Designing a minibinder for a Streptomyces core-binding domain

How can a small protein grip a site that is part helix and part loop, where oily side chains sit among charged groups and exposed backbone? Covering nonpolar surface is favorable, but polar groups stripped of water need new partners. The target here is a core-binding (CB) domain-containing protein from Streptomyces niveus, and the binder has 92 residues.

Target sequence: MGLEVGTPFLISPLFEYDVVLNGFFQSPGMRMRAVNTQFGYARDLAAFLTFLWASRRRKGWRDAVEEDHLAYLVWRRRDDDGPRIAGATWNREVAGVDAFYQWAVRSGHVPTGPIPKVAR

Starting binder: GSEELRQRALGELTNRKSGNEWIVASDEAKELIAQAVVKIAKSFPDLSLDALLALATHVLFNPGIDVTKKSDEETKKIVEEIIASGKVDVNN

Folding the sequences together gives this model.
């Protein structure tokens, strides 16, 4: 049993270890994925959570609503000061954030996620 | 001393930039970064804390070498190669 420095998880800007949030990274579904897939999901989620914290009045993941998701979409895709990612890139990134919130809803941690409709 | 340096390194990881960014890392990774800072400082005592953090972060995540388990001589060689490559700006 060696040290697994490549296994990702998240720490808040205040260095809080959110046991519930990181349950996602400990879930069987996540642990069975390739490391690069795990890292991609962690980065996508961290970017969304950083946006909530930096640009949405320091919201935590439990308080995210549809309005926050829409603001993040605009910043990621359209805002001249943002990264202006391609639509295919956005679809991949938002699927990762959505996977986290679907897990959180299934696990009873929030009543709904911020990504509207059925799909994402 | 070395414990004080380790604590300063951990503090920088706590307040990265303006403290507004979520960090993709394990607690073990953060502790390893801090331990690596202490390890590297033994051979490079004149480098700033910012340079040591950048070197420790680089070595632990790219190429992923746990220098806390290497000899001081091996660690020095690895870090010299990273400095010589220009991949890390040690003048910060």
């Amino acid at each position: 049993m060696g040290l697994e420095v490549g296994t990702p998880f998240l720490i808040s800007p205040l260095f809080e270890y959110d046991v519930v949030l990181n349950g996602f990274f400990q879930s069987p579904g996540m642990r069975m994925r390739a490391v690069n897939t795990q890292f991609g999901y962690a980065r996508d989620l961290a970017a969304f959570l950083t946006f909530l914290w930096a640009s949405r009045r320091r919201k935590g993941w439990r308080d995210a609503v549809e309005e926050d998701h829409l603001a993040y979409l605009v910043w990621r895709r359209r805002d001249d000061d943002g990264p202006r990612i391609a639509g295919a890139t956005w679809n991949r990134e938002v699927a990762g954030v959505d996977a986290f919130y679907q897990w959180a809803v299934r696990s009873g941690h929030v009543p709904t996620g911020p990504i509207p409709k059925v799909a994402r | 001393g070395s414990e004080e340096l380790r604590q300063r390194a951990l503090g920088e990881l706590t307040n990265r930039k303006s403290g507004n960014e979520w960090i993709v890392a394990s607690d073990e990774a953060k502790e390893l970064i801090a331990q690596a800072v202490v390890k590297i400082a033994k051979s490079f005592p004149d480098l700033s804390l910012d340079a040591l953090l950048a070197l420790a972060t680089h070595v632990l995540f790219n190429p992923g070498i746990d220098v806390t388990k290497k000899s001081d001589e091996e660690t020095k060689k690895i870090v010299e190669e990273i400095i010589a490559s220009g991949k890390v700006d040690v003048n910060n």

All structures and outcomes here are computed, and none has been measured in a laboratory. Each mutant is made from, and compared with, the template, meaning the best design so far. Target residues are marked as such; all others belong to the binder.

1. In the starting design, T14 grazes target F15, N20 packs against and hydrogen-bonds to target W53, and D50 has no steady partner. Where does T14D+N20Q+D50L stand relative to this template? Prediction: Ahead, and it becomes the template. The pose shifts, L50 meets target M1 and V19, and D27 and K30 gain contacts, while D14 and Q20 touch little. Replacing a charge beside nonpolar residues plausibly helps, though no mutation is isolated.

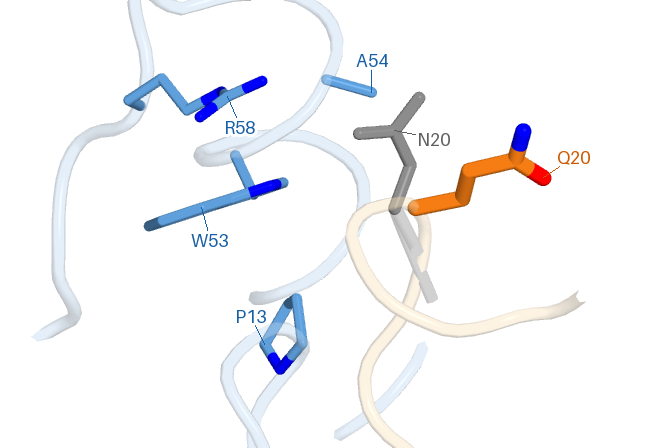
N20Q, with the old side chain gray, the new one orange, and target P13, W53, A54 and R58 blue. Dashes in these pictures mark polar contacts in a single prediction; the discussion ignores those that don't recur across predictions.

2. E21 rests on target T50, while K30 touches target L3 and F9 and hydrogen-bonds to the backbone of target E4 and T7. Does E21W+K30Y strengthen, weaken or preserve binding? Prediction: Weakens it greatly, by this estimate. The mutant cannot be placed reliably, so no new contacts are available to explain the result.

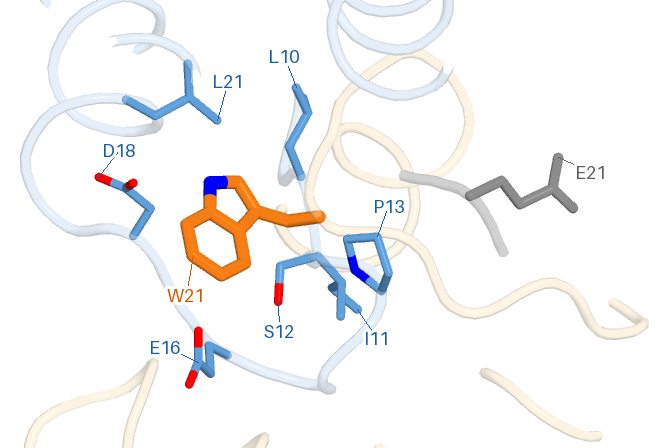
E21W, laid onto the template's pose, with target L10, I11, S12 and P13.

3. I23 shares a backbone hydrogen bond with target I11, which T57 also touches. Would I23V+T57V bind any differently from the template? Prediction: Yes, more strongly, and both mutations are kept. V23 retains the bond and V57 touches target F9 and I11, although D27 loses a hydrogen bond. Valine has threonine's shape without the hydroxyl, which may suit this oily patch, but I23V could also contribute.

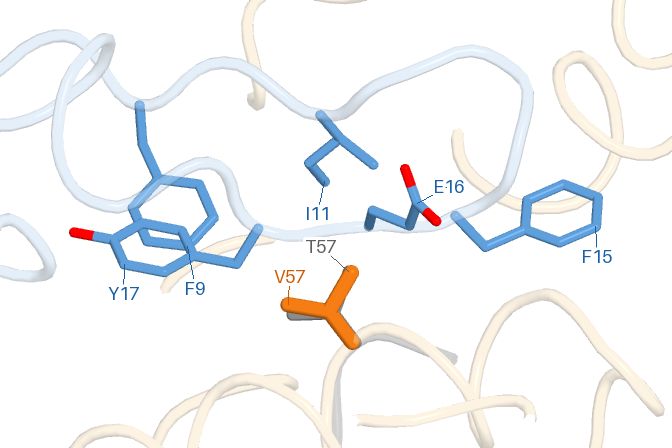
T57V with target F9, I11, F15 and Y17.

4. A25 touches target F9 and shares a backbone hydrogen bond with it, while L53 contacts target M1, L3, F9 and Y17. Does A25P+L53H leave binding unchanged? Prediction: No, binding goes up, giving a new template. Proline, lacking an amide hydrogen, forfeits the bond but lies against target F9 and I11. H53 touches only target Y17, yet L50 gains target N22 and G23, and A54 gains target Y17. Helix 3 may be seated better.

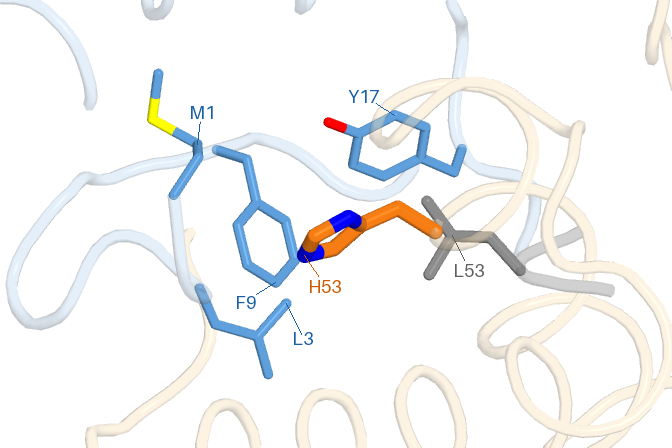
L53H with target M1, L3, F9 and Y17.

5. K30 touches target F9 and hydrogen-bonds to the backbone of target T7, while H53 rests on target Y17. How does K30A+H53F change affinity? Prediction: Probably lowers it sharply. A30 loses the bond. F53 adds target M1, L3 and F9, but the contacts just gained by L50 and A54 disappear. Both the missing bond and a reseated helix could be responsible.

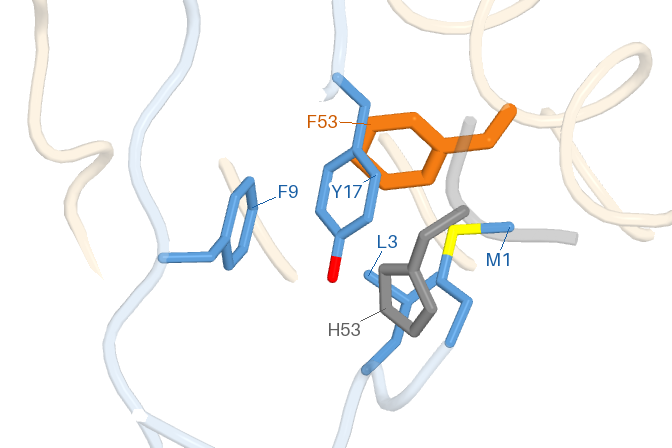
H53F with target M1, L3, F9 and Y17.

6. L50 lies against target Y17, V19, N22 and G23, and N92 against target V19. Where does L50E+N92D stand relative to the template? Prediction: Behind it. E50 hydrogen-bonds to target Y17 but loses its other partners, and D92 only brushes target V19. Carboxylates are probably poor replacements for this packing.

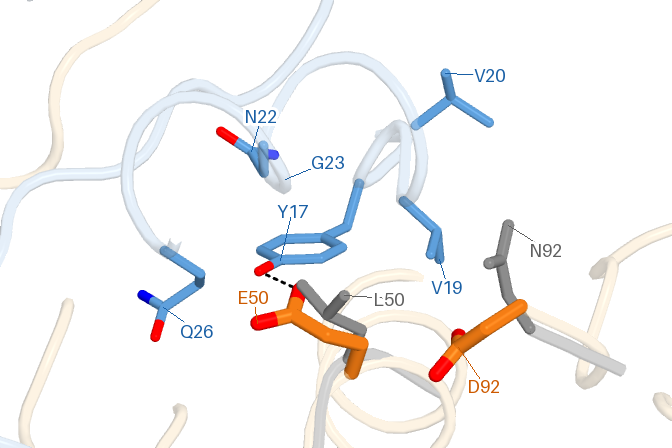
L50E+N92D with target Y17, V19, N22 and G23.

7. The backbone of G19 hydrogen-bonds to target P13 and W53, E21 touches target T50, and L50 covers the patch around target V19. Does G19R+E21A+L50I strengthen, weaken or preserve binding? Prediction: Weakens it, by this estimate. R19 and A21 make only glancing contact, I50 touches just target V19 and Q26, and K30 and H58 lose hydrogen bonds. Glycine's flexibility or leucine's shape may matter, but their effects cannot be separated.

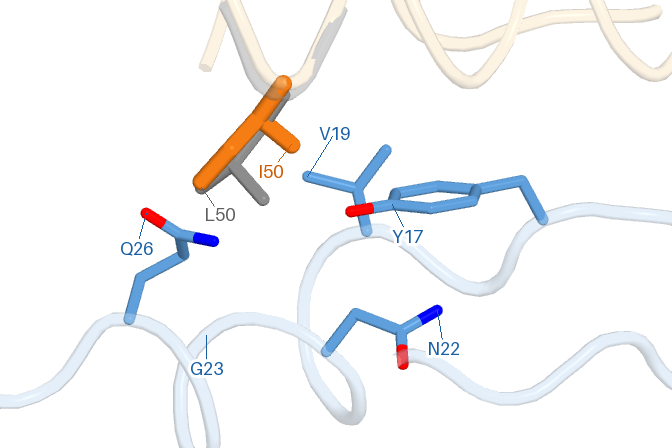
L50I with target Y17, V19, N22, G23 and Q26.

8. K17, in helix 1, has no lasting contact with the target. Would K17L bind any differently from the template? Prediction: Yes, far more strongly, and it is carried forward. L17 settles against target I11, P13 and F15. D14 gains target F15 and Q20 hydrogen-bonds to target W53, although G19 and H58 lose bonds. This lone mutation earns the credit, probably because leucine covers oily surface that lysine left unused.

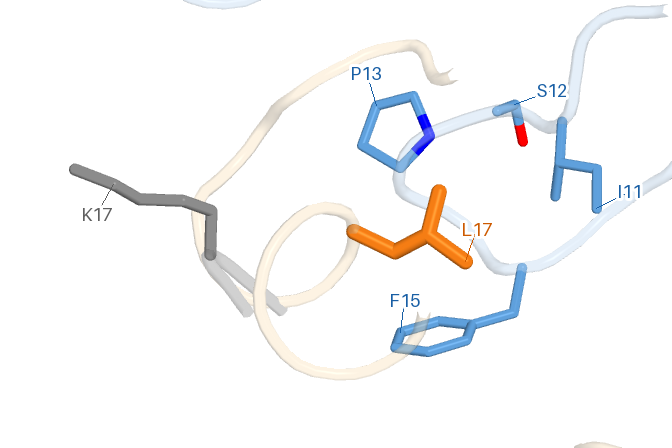
K17L, with the old binder laid onto the new pose, beside target I11, S12, P13 and F15.

9. H53 now touches target F9 and Y17. Does H53L leave binding unchanged? Prediction: No, binding goes down steeply. L53 contacts target L3 and Y17, while L50 loses target N22 and G23, as it did in the mutant with F53. Histidine seems to permit a seating of helix 3 that neither greasier residue supports, suggesting that it also helped mutant 4.

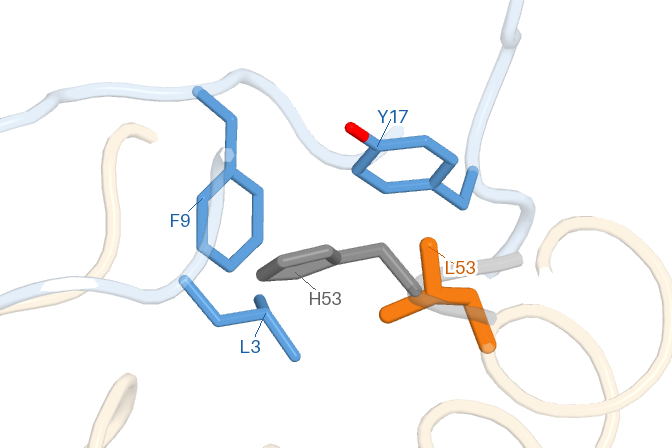
H53L with target L3, F9 and Y17.

10. V57 sits against target I11 and Y17. How does V57L change affinity? Prediction: Probably lowers it greatly. L57 keeps only target I11, and L50 again loses target N22 and G23. The longer side chain may prop helix 3 away from the surface.

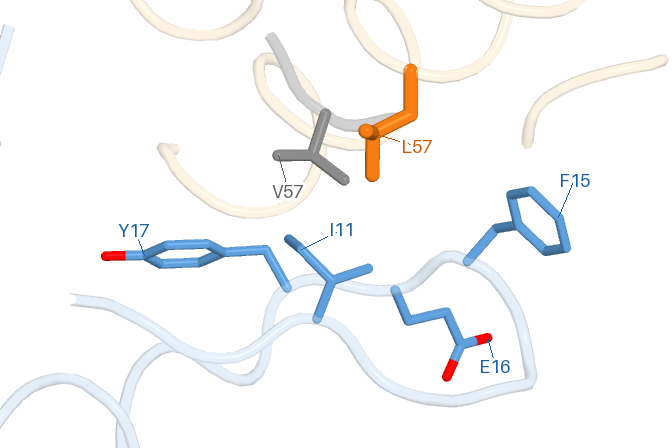
V57L with target I11, F15, E16 and Y17.

11. Q20 rests on target W53 and hydrogen-bonds to both it and target R58, while E21 touches target T50. Where does Q20E+E21D stand relative to the template? Prediction: Far behind. E20 forms a salt bridge with target R58 but leaves target W53, D21 scarcely reaches the target, and D14 and K30 lose contacts. The charge pair apparently cannot repay these losses.

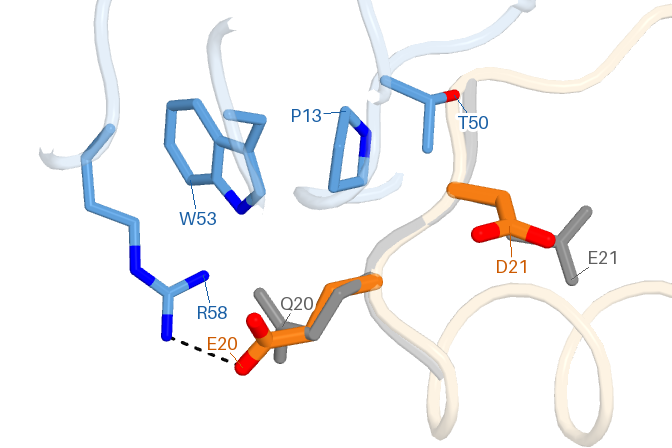
Q20E+E21D with target P13, T50, W53 and R58.

12. D89, in a loop near the binder's end, grazes target V19. Does D89I strengthen, weaken or preserve binding? Prediction: Roughly preserves it, and the template stays. I89 also just grazes target V19, while L13 gains target I11 and L17 loses target P13. Position 89 is probably too peripheral to bury much surface.

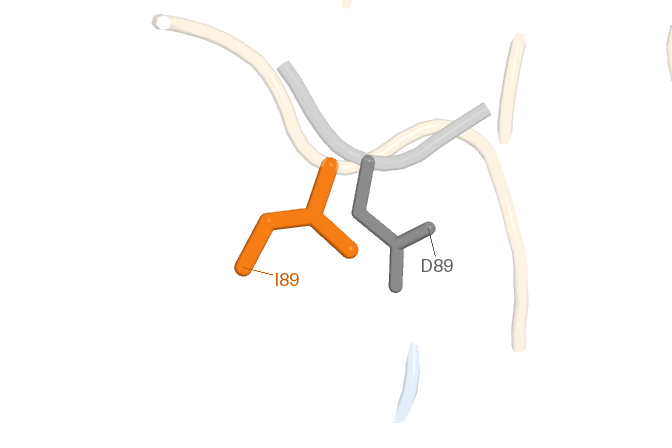
D89I, with no target residue near enough to be drawn.

13. D14 touches target F15, and D27 has no steady partner. Would D14L+D27F bind any differently from the template? Prediction: No, essentially no differently, and neither mutation is kept. L14 touches the same residue, and F27 merely skims target E4. Added hydrophobicity seems to achieve little without new packing.

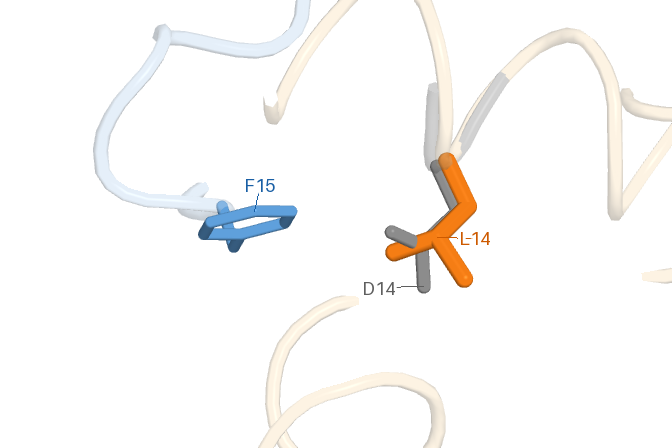
D14L with target F15.

14. F61, in helix 3, lies against target F15. Does F61M leave binding unchanged? Prediction: No, binding goes down. M61 still reaches target F15, while K30 loses its bond to target T7. A flexible chain may match the target's ring less well than another rigid ring does.

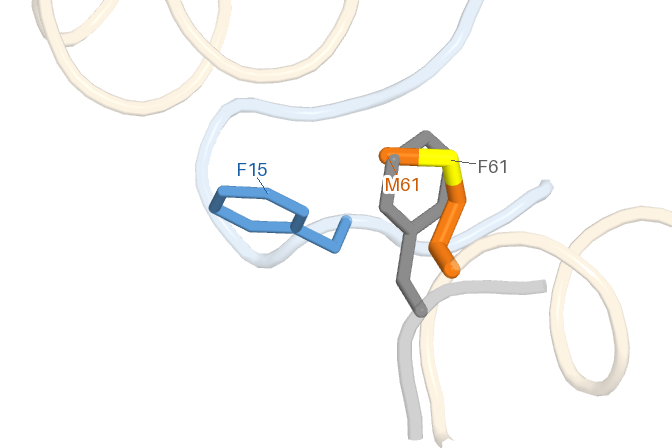
F61M with target F15.

15. W22 nestles among target L10, I11, S12, P13, L21, A46 and L49, while L50 spans target Y17, V19, N22, G23 and Q26. How does W22F+L50E change affinity? Prediction: Probably lowers it sharply. F22 keeps a backbone hydrogen bond to target T50 but loses target L10, I11 and L21, and E50 retains only target V19. An underfilled pocket and a misplaced charge may both contribute.

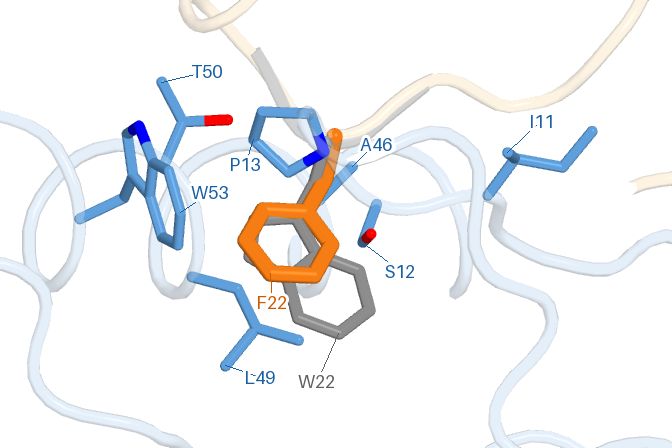
W22F with target I11, S12, P13, A46, L49 and T50.

16. L17 covers target I11, P13 and F15, and L50 the patch around target V19. Where does L17K+L50E stand relative to the template? Prediction: Far behind. K17 finds no steady partner, E50 keeps only target V19, and D14, Q20 and H53 lose some packing. Charges seem ill suited to both patches, in agreement with mutants 6 and 8.

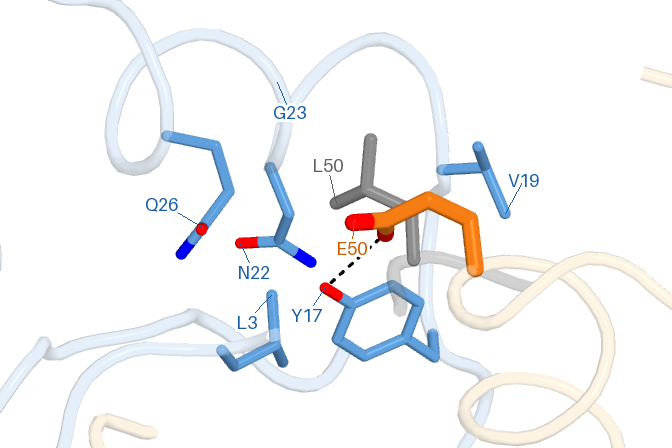
L50E with target Y17, V19, N22, G23 and Q26.

17. A54 touches target Y17, and F61 touches target F15. Does A54R+F61Y strengthen, weaken or preserve binding? Prediction: Weakens it greatly, by this estimate. The pose shifts, neither new residue holds a contact, and L17 leaves target I11 and P13. Arginine may be too bulky for alanine's place, though tyrosine's hydroxyl could also interfere.

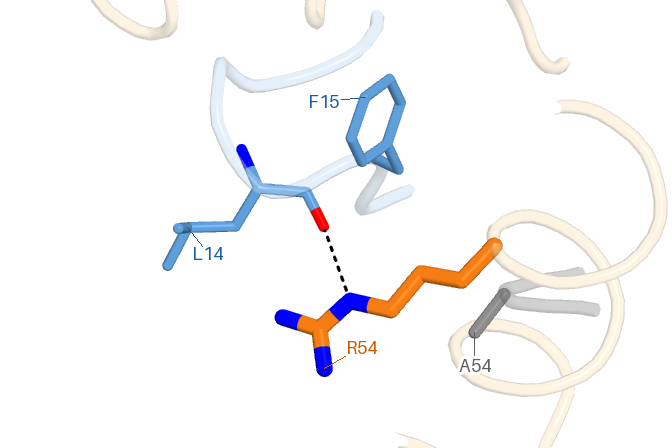
A54R, with the old binder laid onto the new pose, beside target L14 and F15.

18. E21 touches target T50, while K30 lies against target G6 and F9 and hydrogen-bonds to the backbone of target G6 and T7. Would E21D+K30E bind any differently from the template? Prediction: Yes, more weakly. D21 still touches target T50 and E30 target F9, but the hydrogen bonds vanish. A likely reason is that glutamate, unlike lysine, cannot donate to backbone carbonyls.

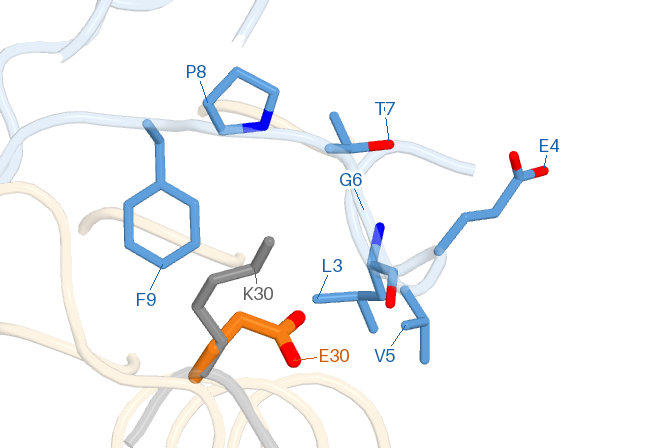
K30E with target G6, T7, P8 and F9.

19. F61 rests on target F15, and N92 on target V19. Does F61N+N92D leave binding unchanged? Prediction: No, binding goes down. N61 still meets target F15, which gains L13 and V57 as neighbors but loses D14, and D92 hardly reaches target V19. A small polar amide probably covers the ring poorly, although N92D may share the blame.

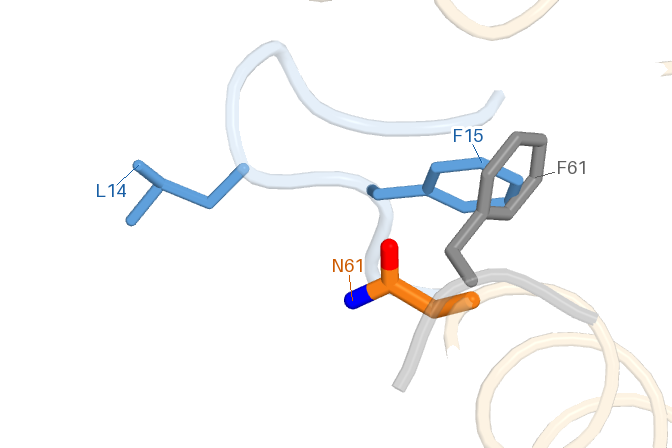
F61N with target L14 and F15.

The best design overall is mutant 8, which carries T14D+K17L+N20Q+I23V+A25P+D50L+L53H+T57V. It is predicted to bind far better than the starting design, and its interface is modelled with confidence.

Final binder: GSEELRQRALGELDNRLSGQEWVVPSDEAKELIAQAVVKIAKSFPDLSLLALHALAVHVLFNPGIDVTKKSDEETKKIVEEIIASGKVDVNN

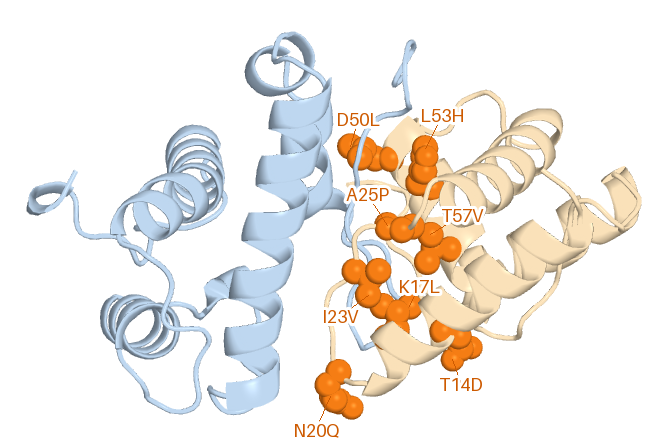
The whole final complex, with the target pale blue, the binder pale orange, and side chains that differ from the start as orange spheres.

What does this target want from a binder? Along helix 1 and the following loop, the predictions favor leucine at 17 against target I11, P13 and F15, glutamine at 20 beside target W53 and R58, and tryptophan at 22 between the target's loop and helices. V23 pairs with the backbone of target I11, and V24 and P25 add nonpolar packing. In helix 2, they favor lysine at 30 as a donor to the target's backbone. The preferences at 20, 22 and 30 rest on combined mutations and are less certain.

On helix 3, the predictions favor close fit over sheer greasiness: leucine at 50, histidine at 53, alanine at 54 and valine at 57 around target Y17, with phenylalanine at 61 against target F15. Single mutations support the choices at 53, 57 and 61. The predictions argue against lysine at 17, acids at 20, 30 or 50, a smaller ring at 22, leucine or phenylalanine at 53, and extra bulk at 54 or 57. Hydrophobic residues at the peripheral positions 14, 27 and 89 bring no predicted gain.